# Tuning a nanobody against a Streptomyces core-binding domain protein

Target, a core-binding (CB) domain-containing protein from Streptomyces rapamycinicus (possibly a single domain of it): MGPGLALSVFVTALSEKWPVLERHERAAEWLQIGLDLGRAPRTIDAYARGLSEFLLACERDGIDPEGANRSHVASFVGELRTQLPLPVR

Starting nanobody (VHH): QVQLVESGGGLVQAGGSLRLSCAASGRTSSILAMGWFRQAPGKERESVAAIVWSSGTAHYADSVKGRFTISRDNSKNTVYLQMNSLKPEDTAVYYCAAGDKNTDSIEQLFPYWGQGTQVTVSS

Predicted structure:
Amino acid sequence: MGPGLALSVFVTALSEKWPVLERHERAAEWLQIGLDLGRAPRTIDAYARGLSEFLLACERDGIDPEGANRSHVASFVGELRTQLPLPVR
Amino acid sequence: QVQLVESGGGLVQAGGSLRLSCAASGRTSSILAMGWFRQAPGKERESVAAIVWSSGTAHYADSVKGRFTISRDNSKNTVYLQMNSLKPEDTAVYYCAAGDKNTDSIEQLFPYWGQGTQVTVSS
């Protein structure tokens, strides 16, 4: 089965789950490229979550995510190594 | 695991209508979407319609737009396909399928399938 209906359904479900992506066209394009390159839906969903959390933080802090791409992306990616607030709420 | 049971297939004259039903049971909390696929003899299986479970947003193949309507009943984990203005080329086995985001490829987005129900449209 090609990317037809299944792809459309998945993209719709992602947009509804992570609505901030509709406000950030470049982020949505990046995820679409991953889908077109054959990355797993579970991987794309995980990326969409992380990217949405990053974009929401940018919106709260008044940061343009395109202008912050190098330093803020590196900080976000480094989050896997950094200590999150503990214990979490 | 999710089990899917289709019903409502049959023989109908061209121009007629049929309504398919599909009930999901088992571990249904992970269902992303439900939909209908069809396969005519000697042809590849093709998508017909799907509905995003959380919102009810529907998607249709171009060949059925305006004739088929997909809908859902959340309380029963059931999806319906109302097929109107049926044509002989709609003749196929119709399969209910359920989607899950926990899959390895977009081609495997719908890992759960029913056994199918025959729809035959006579000219």

The site comprised the target's N-terminal residues, a helical stretch from Leu5 to Lys17, and a patch from Ala40 to Asp45. Both chains are numbered sequentially, without an antibody numbering scheme.

All structures and outcomes here are model predictions, untested by experiment. Each trial modified the parent sequence, meaning the best nanobody up to that point. The starting design had no reliable pose.

## Trial 1: L32I

Binder Leu32, in CDR1, had no contacts that could be assigned. Predicted affinity fell with isoleucine. The pose remained uncertain, leaving no structural explanation.

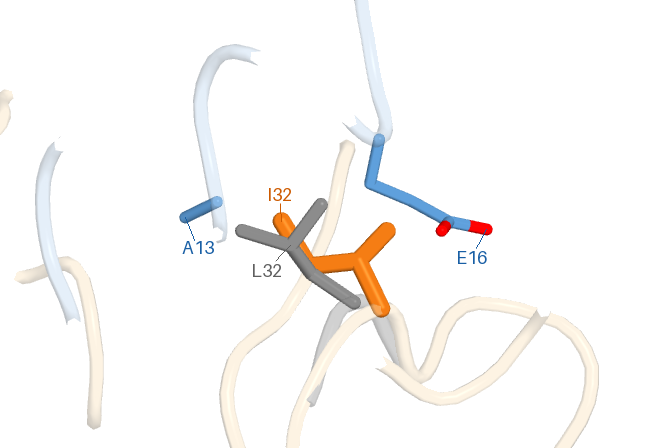
L32I near target Ala13 and Glu16, with the old binder laid onto the new pose (old side chain gray, new one orange, target residues blue). Throughout, dashed lines are the polar contacts of just the one model drawn; the description keeps to bonds found in a majority of the models.

## Trial 2: T57D

Binder Thr57, in CDR2, likewise had no known partners. Aspartate was computed to be unfavorable. Without a dependable pose, the cause was unclear.

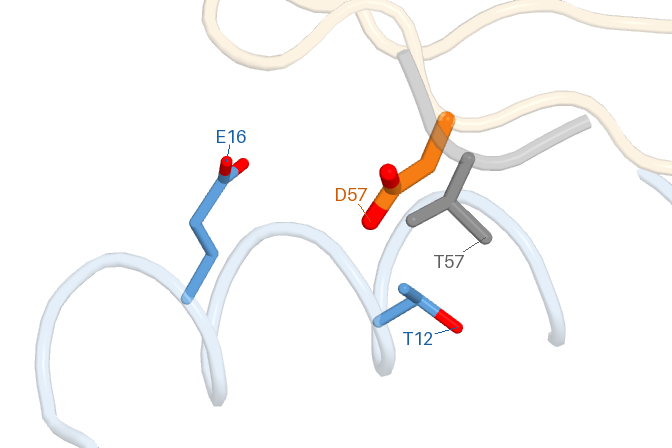
T57D near target Thr12 and Glu16.

## Trial 3: K101P

Binder Lys101, in CDR3, had no defined contacts either. With proline, the nanobody was more likely to bind, by the model, and this became the parent sequence. A pose emerged in which the Pro101 backbone hydrogen-bonded to the backbone of target Arg42. Proline may have stiffened the loop in a useful shape, and removing a positive charge near arginine may also have helped.

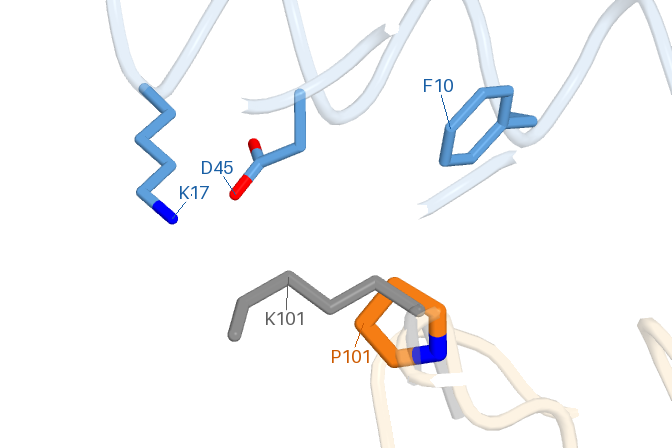
K101P with target Phe10, Lys17 and Asp45.

## Trial 4: S105P and L109K

In CDR3, Ser105 grazed target Pro41, while Leu109 lay against target Ala6, Phe10 and Pro41. The pair was predicted to weaken binding greatly. The pose became unreliable. Lysine probably suited that nonpolar patch poorly, although proline could also have distorted the loop.

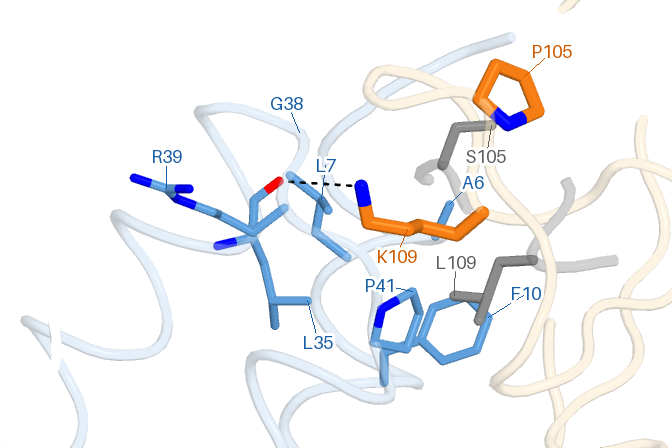
L109K and S105P with target Ala6, Leu7, Phe10 and Pro41.

## Trial 5: D104Y

Asp104, in CDR3, formed a salt bridge with target Arg42. The tyrosine variant was expected to be a weaker binder. It had no dependable pose, plausibly because a neutral ring could not replace the charge pairing.

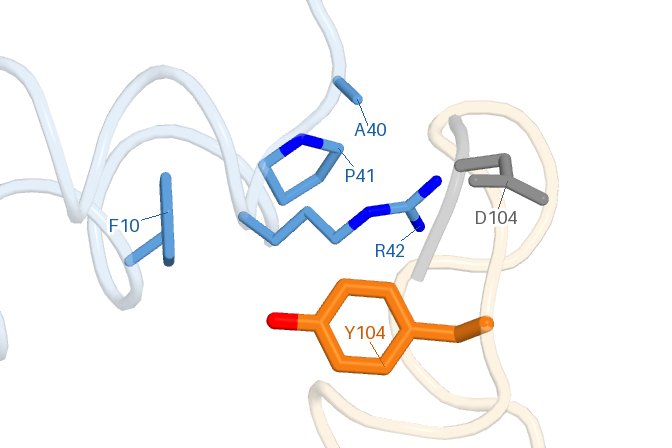
D104Y laid onto the earlier pose, near target Pro41 and Arg42.

## Trial 6: T103V

Thr103, in CDR3, only brushed target Ala40, Pro41 and Arg42. Predicted affinity rose, and valine was kept. Val103 packed against target Pro41 and made a backbone-to-backbone hydrogen bond with target Arg42, though binder Ala50 and Leu109 gave up some packing. Exchanging a hydroxyl for a methyl likely suited the nonpolar proline ring.

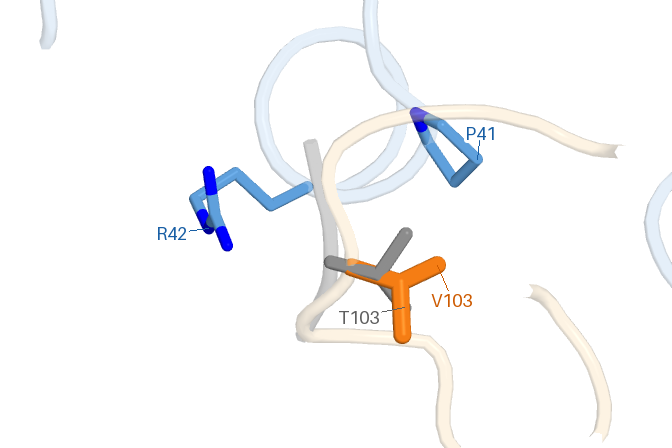
T103V with target Pro41 and Arg42.

## Trial 7: A50Y, N102Y, V103T and L109V

Ala50, in CDR2, lightly touched target Leu5 and Val9. Asn102 hydrogen-bonded to target Arg42, Val103 held the contacts just described, and Leu109 covered target Ala6 and Phe10. This set was computed to be highly unfavorable. No reliable pose remained. Reversing trial 6 probably contributed, but the tyrosines may also have crowded the interface.

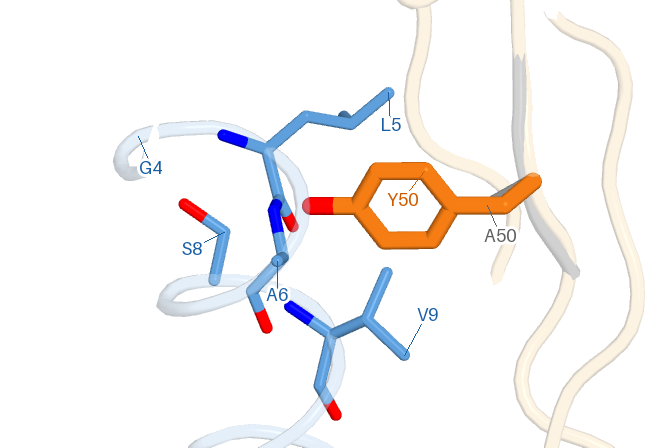
A50Y laid onto the earlier pose, near target Leu5, Ser8 and Val9.

## Trial 8: P101I, V103F, S105L and F110I

Pro101 and Val103 bonded to the target's Arg42 backbone, Ser105 skimmed target Pro41, and Phe110 rested on target Ala6. The variant was far less likely to bind, by the model. Its placement was uncertain, perhaps because so many replacements reshaped CDR3.

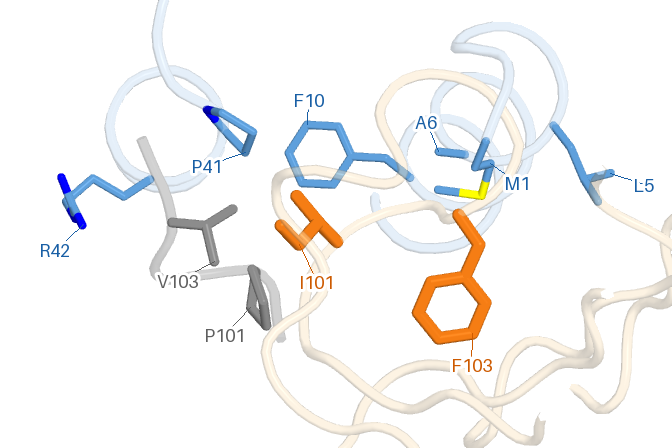
P101I and V103F laid onto the earlier pose, near target Phe10, Pro41 and Arg42.

## Trial 9: S54G, V103Y, D104L and S105D

Ser54, in CDR2, grazed target Glu16, while Val103, Asp104 and Ser105 lined target Pro41 and Arg42. Predicted affinity fell sharply. The model could no longer place the nanobody reliably. Losing the Asp104 salt bridge was one plausible cause, as in trial 5.

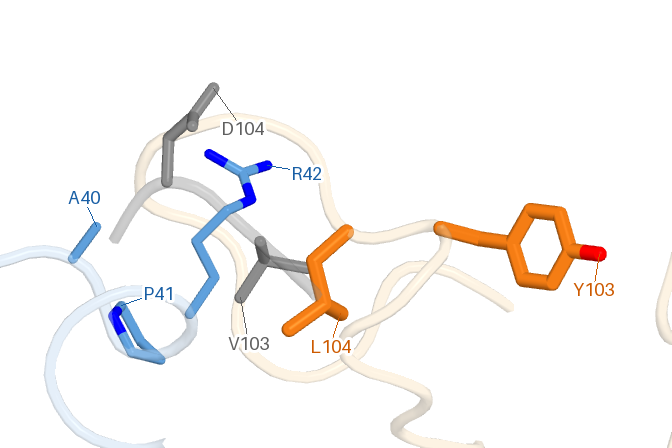
D104L and V103Y laid onto the earlier pose, near target Ala40, Pro41 and Arg42.

## Trial 10: A33W, H59V, V103K and S105V

Ala33, in CDR1, brushed target Val9. His59, in CDR2, lay along target Leu5, Ser8, Val9 and Thr12, hydrogen-bonding to the last. Val103 and Ser105 flanked target Pro41. Together the replacements were predicted to weaken binding.

Trp33 reached target Val9, Phe10 and Ala13, but Val59 kept only target Leu5 and Ser8. Lys103 retained the backbone bond without the Pro41 packing, and Val105 remained peripheral. The losses apparently outweighed the gains.

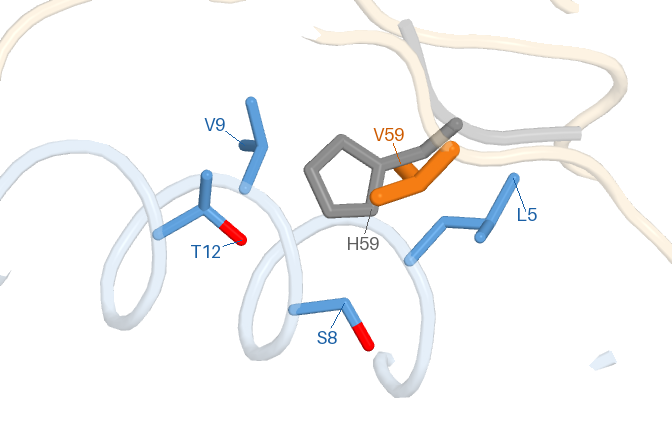
H59V with target Leu5, Ser8, Val9 and Thr12.

## Trial 11: S55K and S105T

Ser55, in CDR2, hydrogen-bonded to target Glu16, and Ser105 just reached target Pro41. The pair was computed to be favorable and entered the parent sequence.

Lys55 packed against target Glu16 and made a backbone hydrogen bond to it. Binder Ser54 gained a hydrogen bond to that glutamate, and binder Val52 settled onto target Val9. Thr105 stayed marginal, so a better CDR2 fit seemed the likelier reason, though neither replacement was tried alone.

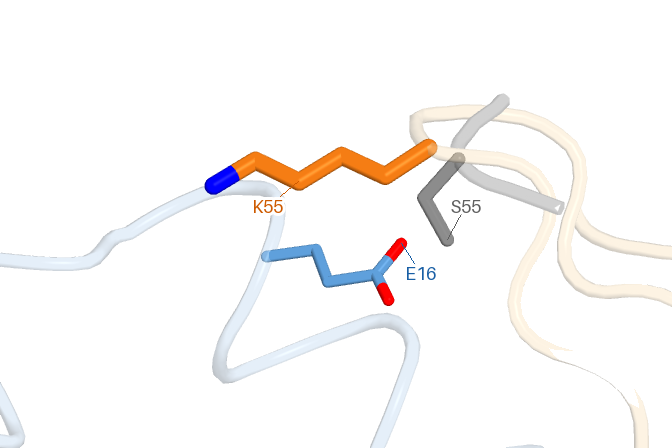
S55K with target Glu16.

## Trial 12: P101M

Pro101 rested on target Asp45 and bonded to the target's Arg42 backbone. Predicted affinity was essentially unchanged, so proline stayed. Met101 kept both interactions and added target Phe10, Ala13, Leu14 and Lys17, while binder Leu32 lost target Phe10. Extra packing may have been offset by greater flexibility. Proline's rigidity was evidently not essential.

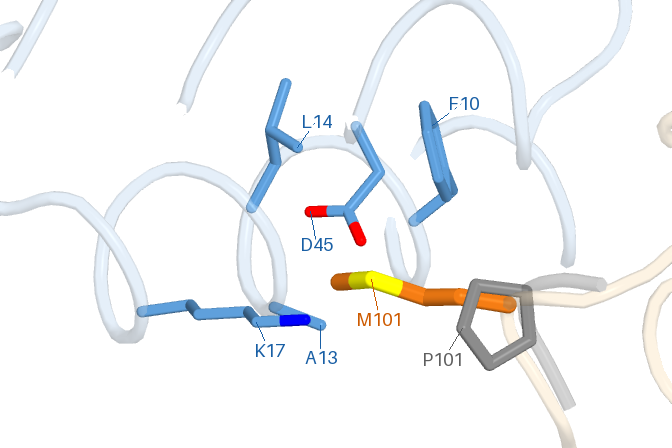
P101M with target Phe10, Ala13, Leu14, Lys17 and Asp45.

## Trial 13: L32Y, S54E, N102D and L109F

Leu32 sat against target Phe10 and Ala13, and Leu109 against target Ala6 and Phe10. Ser54 and Asn102 hydrogen-bonded to target Glu16 and Arg42, respectively. The result was expected to be a stronger binder, and all four were carried forward.

Tyr32 spanned target Ala13, Lys17 and Asp45, hydrogen-bonding to the aspartate. Glu54 lay against target Glu16 and Lys17, Asp102 formed a salt bridge with target Arg42, and Phe109 extended its coverage to target Val9. Better charge matching and broader aromatic packing could both have helped.

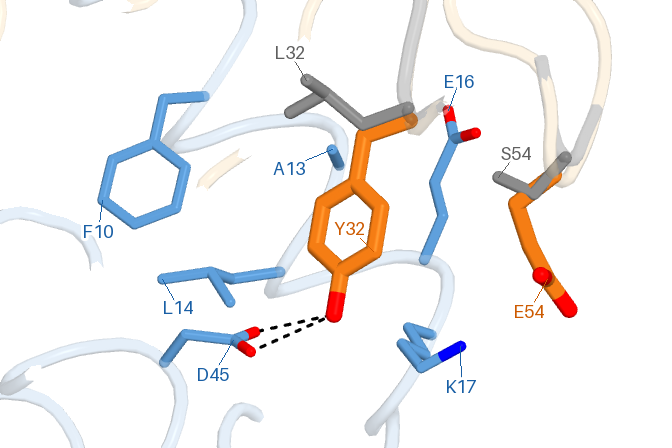
L32Y and S54E with target Ala13, Glu16, Lys17 and Asp45.

## Trial 14: V103D

Val103 still packed against target Pro41 and bonded to the target's Arg42 backbone. Aspartate was predicted to weaken binding severely. Asp103 made no lasting contact, and binder Tyr32 lost target Lys17 and Asp45. Despite the nearby arginine, this position seemed to need a nonpolar partner for the proline ring.

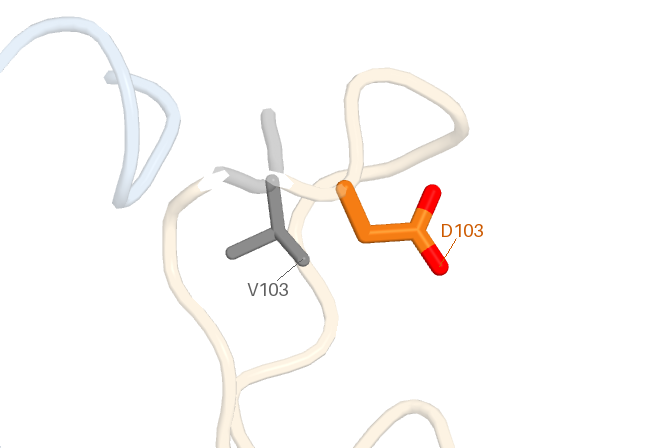
V103D, with the old binder laid onto the new pose.

## Trial 15: E54S and K55S

Glu54 contacted target Glu16 and Lys17, and Lys55 contacted target Glu16. Restoring both serines was computed to be strongly unfavorable. Ser55 hydrogen-bonded to target Glu16, but Ser54 had no consistent partner. Binder Tyr32 also lost packing, and binder His59 lost a hydrogen bond to target Ser8. The longer, charged pair probably helped seat the nanobody along the helix.

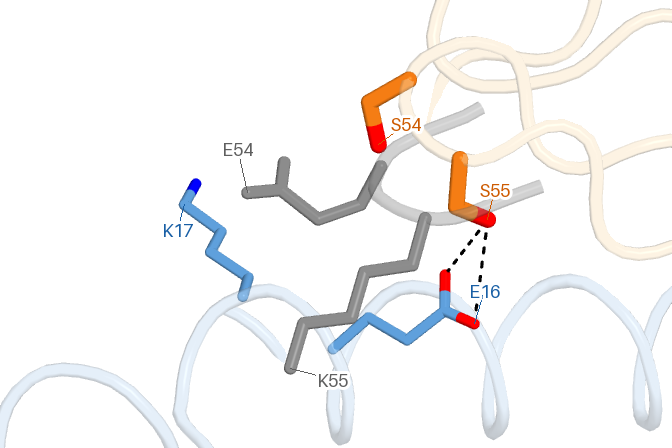
K55S and E54S with target Glu16 and Lys17.

## Trial 16: A50G, E54D, D102N and F109S

Ala50 skimmed target Leu5 and Val9, Glu54 met target Glu16 and Lys17, Asp102 paired with target Arg42, and Phe109 covered target Ala6, Val9 and Phe10. Predicted affinity dropped steeply.

Gly50 changed little, but Asp54 scarcely reached its partners, Asn102 kept hydrogen bonds without the salt bridge, and Ser109 merely grazed target Ala6. Binder Tyr32 also left target Lys17 and Asp45. These losses likely added up.

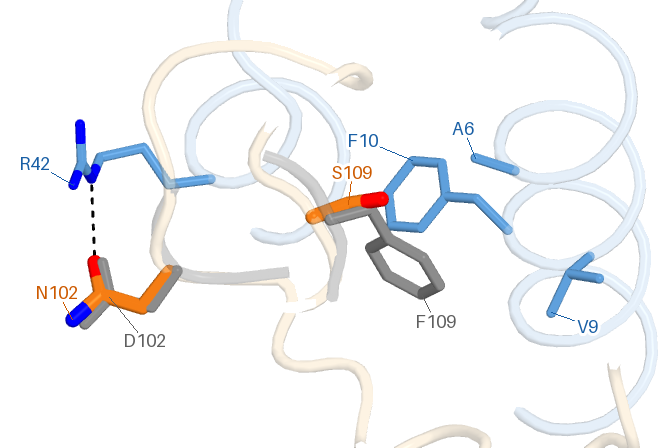
F109S and D102N with target Ala6, Val9, Phe10 and Arg42.

## Trial 17: P101L, V103I, D104N and I106L

Pro101 touched target Phe10 and Asp45, Val103 touched target Pro41, and both bonded to the target's Arg42 backbone. Asp104 paired with that arginine's charge, while Ile106 nestled against target Ala6, Leu7, Phe10 and Pro41. The variant was expected to be a much weaker binder.

Leu101 and Ile103 lost their backbone bonds, and Asn104 lost the salt bridge. Leu106 moved to target Pro41, Arg42 and Asp45, taking over a backbone bond. CDR3 appeared to have slipped out of register, even though the replacements were mostly conservative.

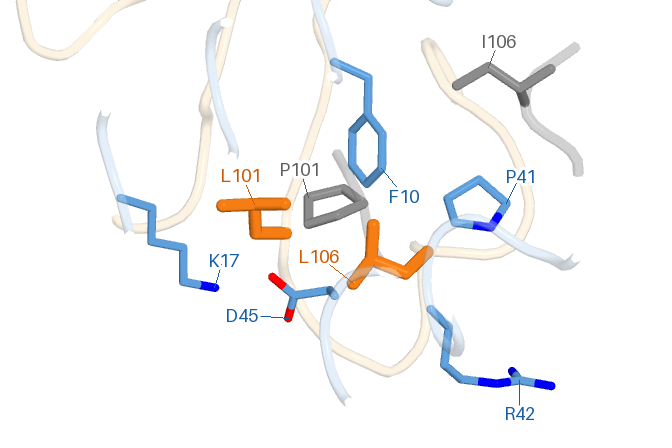
I106L and P101L near target Phe10, Pro41, Arg42 and Asp45, with the old binder laid onto the new pose.

## What this target wants from a binder

The best design came from trial 13 and carried L32Y, S54E, S55K, K101P, N102D, T103V, S105T and L109F. It had a confidently modelled interface and was predicted to bind far better than the start.

Final sequence: QVQLVESGGGLVQAGGSLRLSCAASGRTSSIYAMGWFRQAPGKERESVAAIVWEKGTAHYADSVKGRFTISRDNSKNTVYLQMNSLKPEDTAVYYCAAGDPDVDTIEQFFPYWGQGTQVTVSS

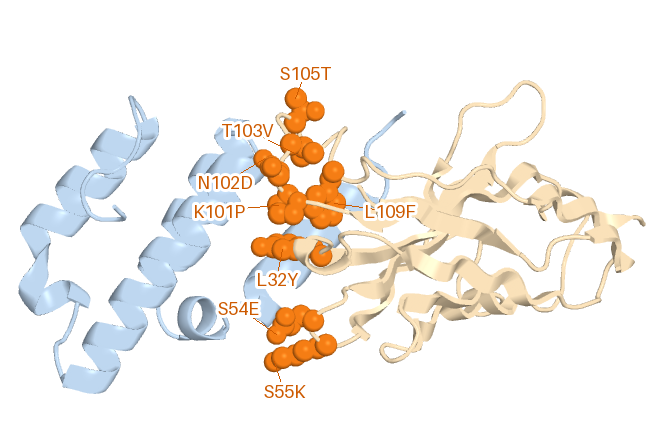
The final complex, with the target pale blue, the binder pale orange and side chains differing from the start as orange spheres.

At the target's Pro41 and Arg42, the predictions favored backbone hydrogen bonds from CDR3, aspartates at binder positions 102 and 104, and a compact nonpolar valine at 103. Proline and methionine served about equally at 101.

Against the target's nonpolar Ala6, Leu7, Val9 and Phe10, they favored hydrophobic cover from binder Ile106, Phe109 and Phe110. Binder Val52, Thr57, His59 and framework Ser47 also lined the helix. Near the target's Glu16, Lys17 and Asp45, they favored the long charged side chains of binder Glu54 and Lys55, plus the ring and hydroxyl of Tyr32. Several of these preferences rested on grouped replacements or on contacts alone.

The predictions argued against aspartate at binder position 103, removing the charge at 104, shortening 54 and 55, and placing polar or charged residues at 109. Additional contacts alone did not guarantee higher predicted affinity.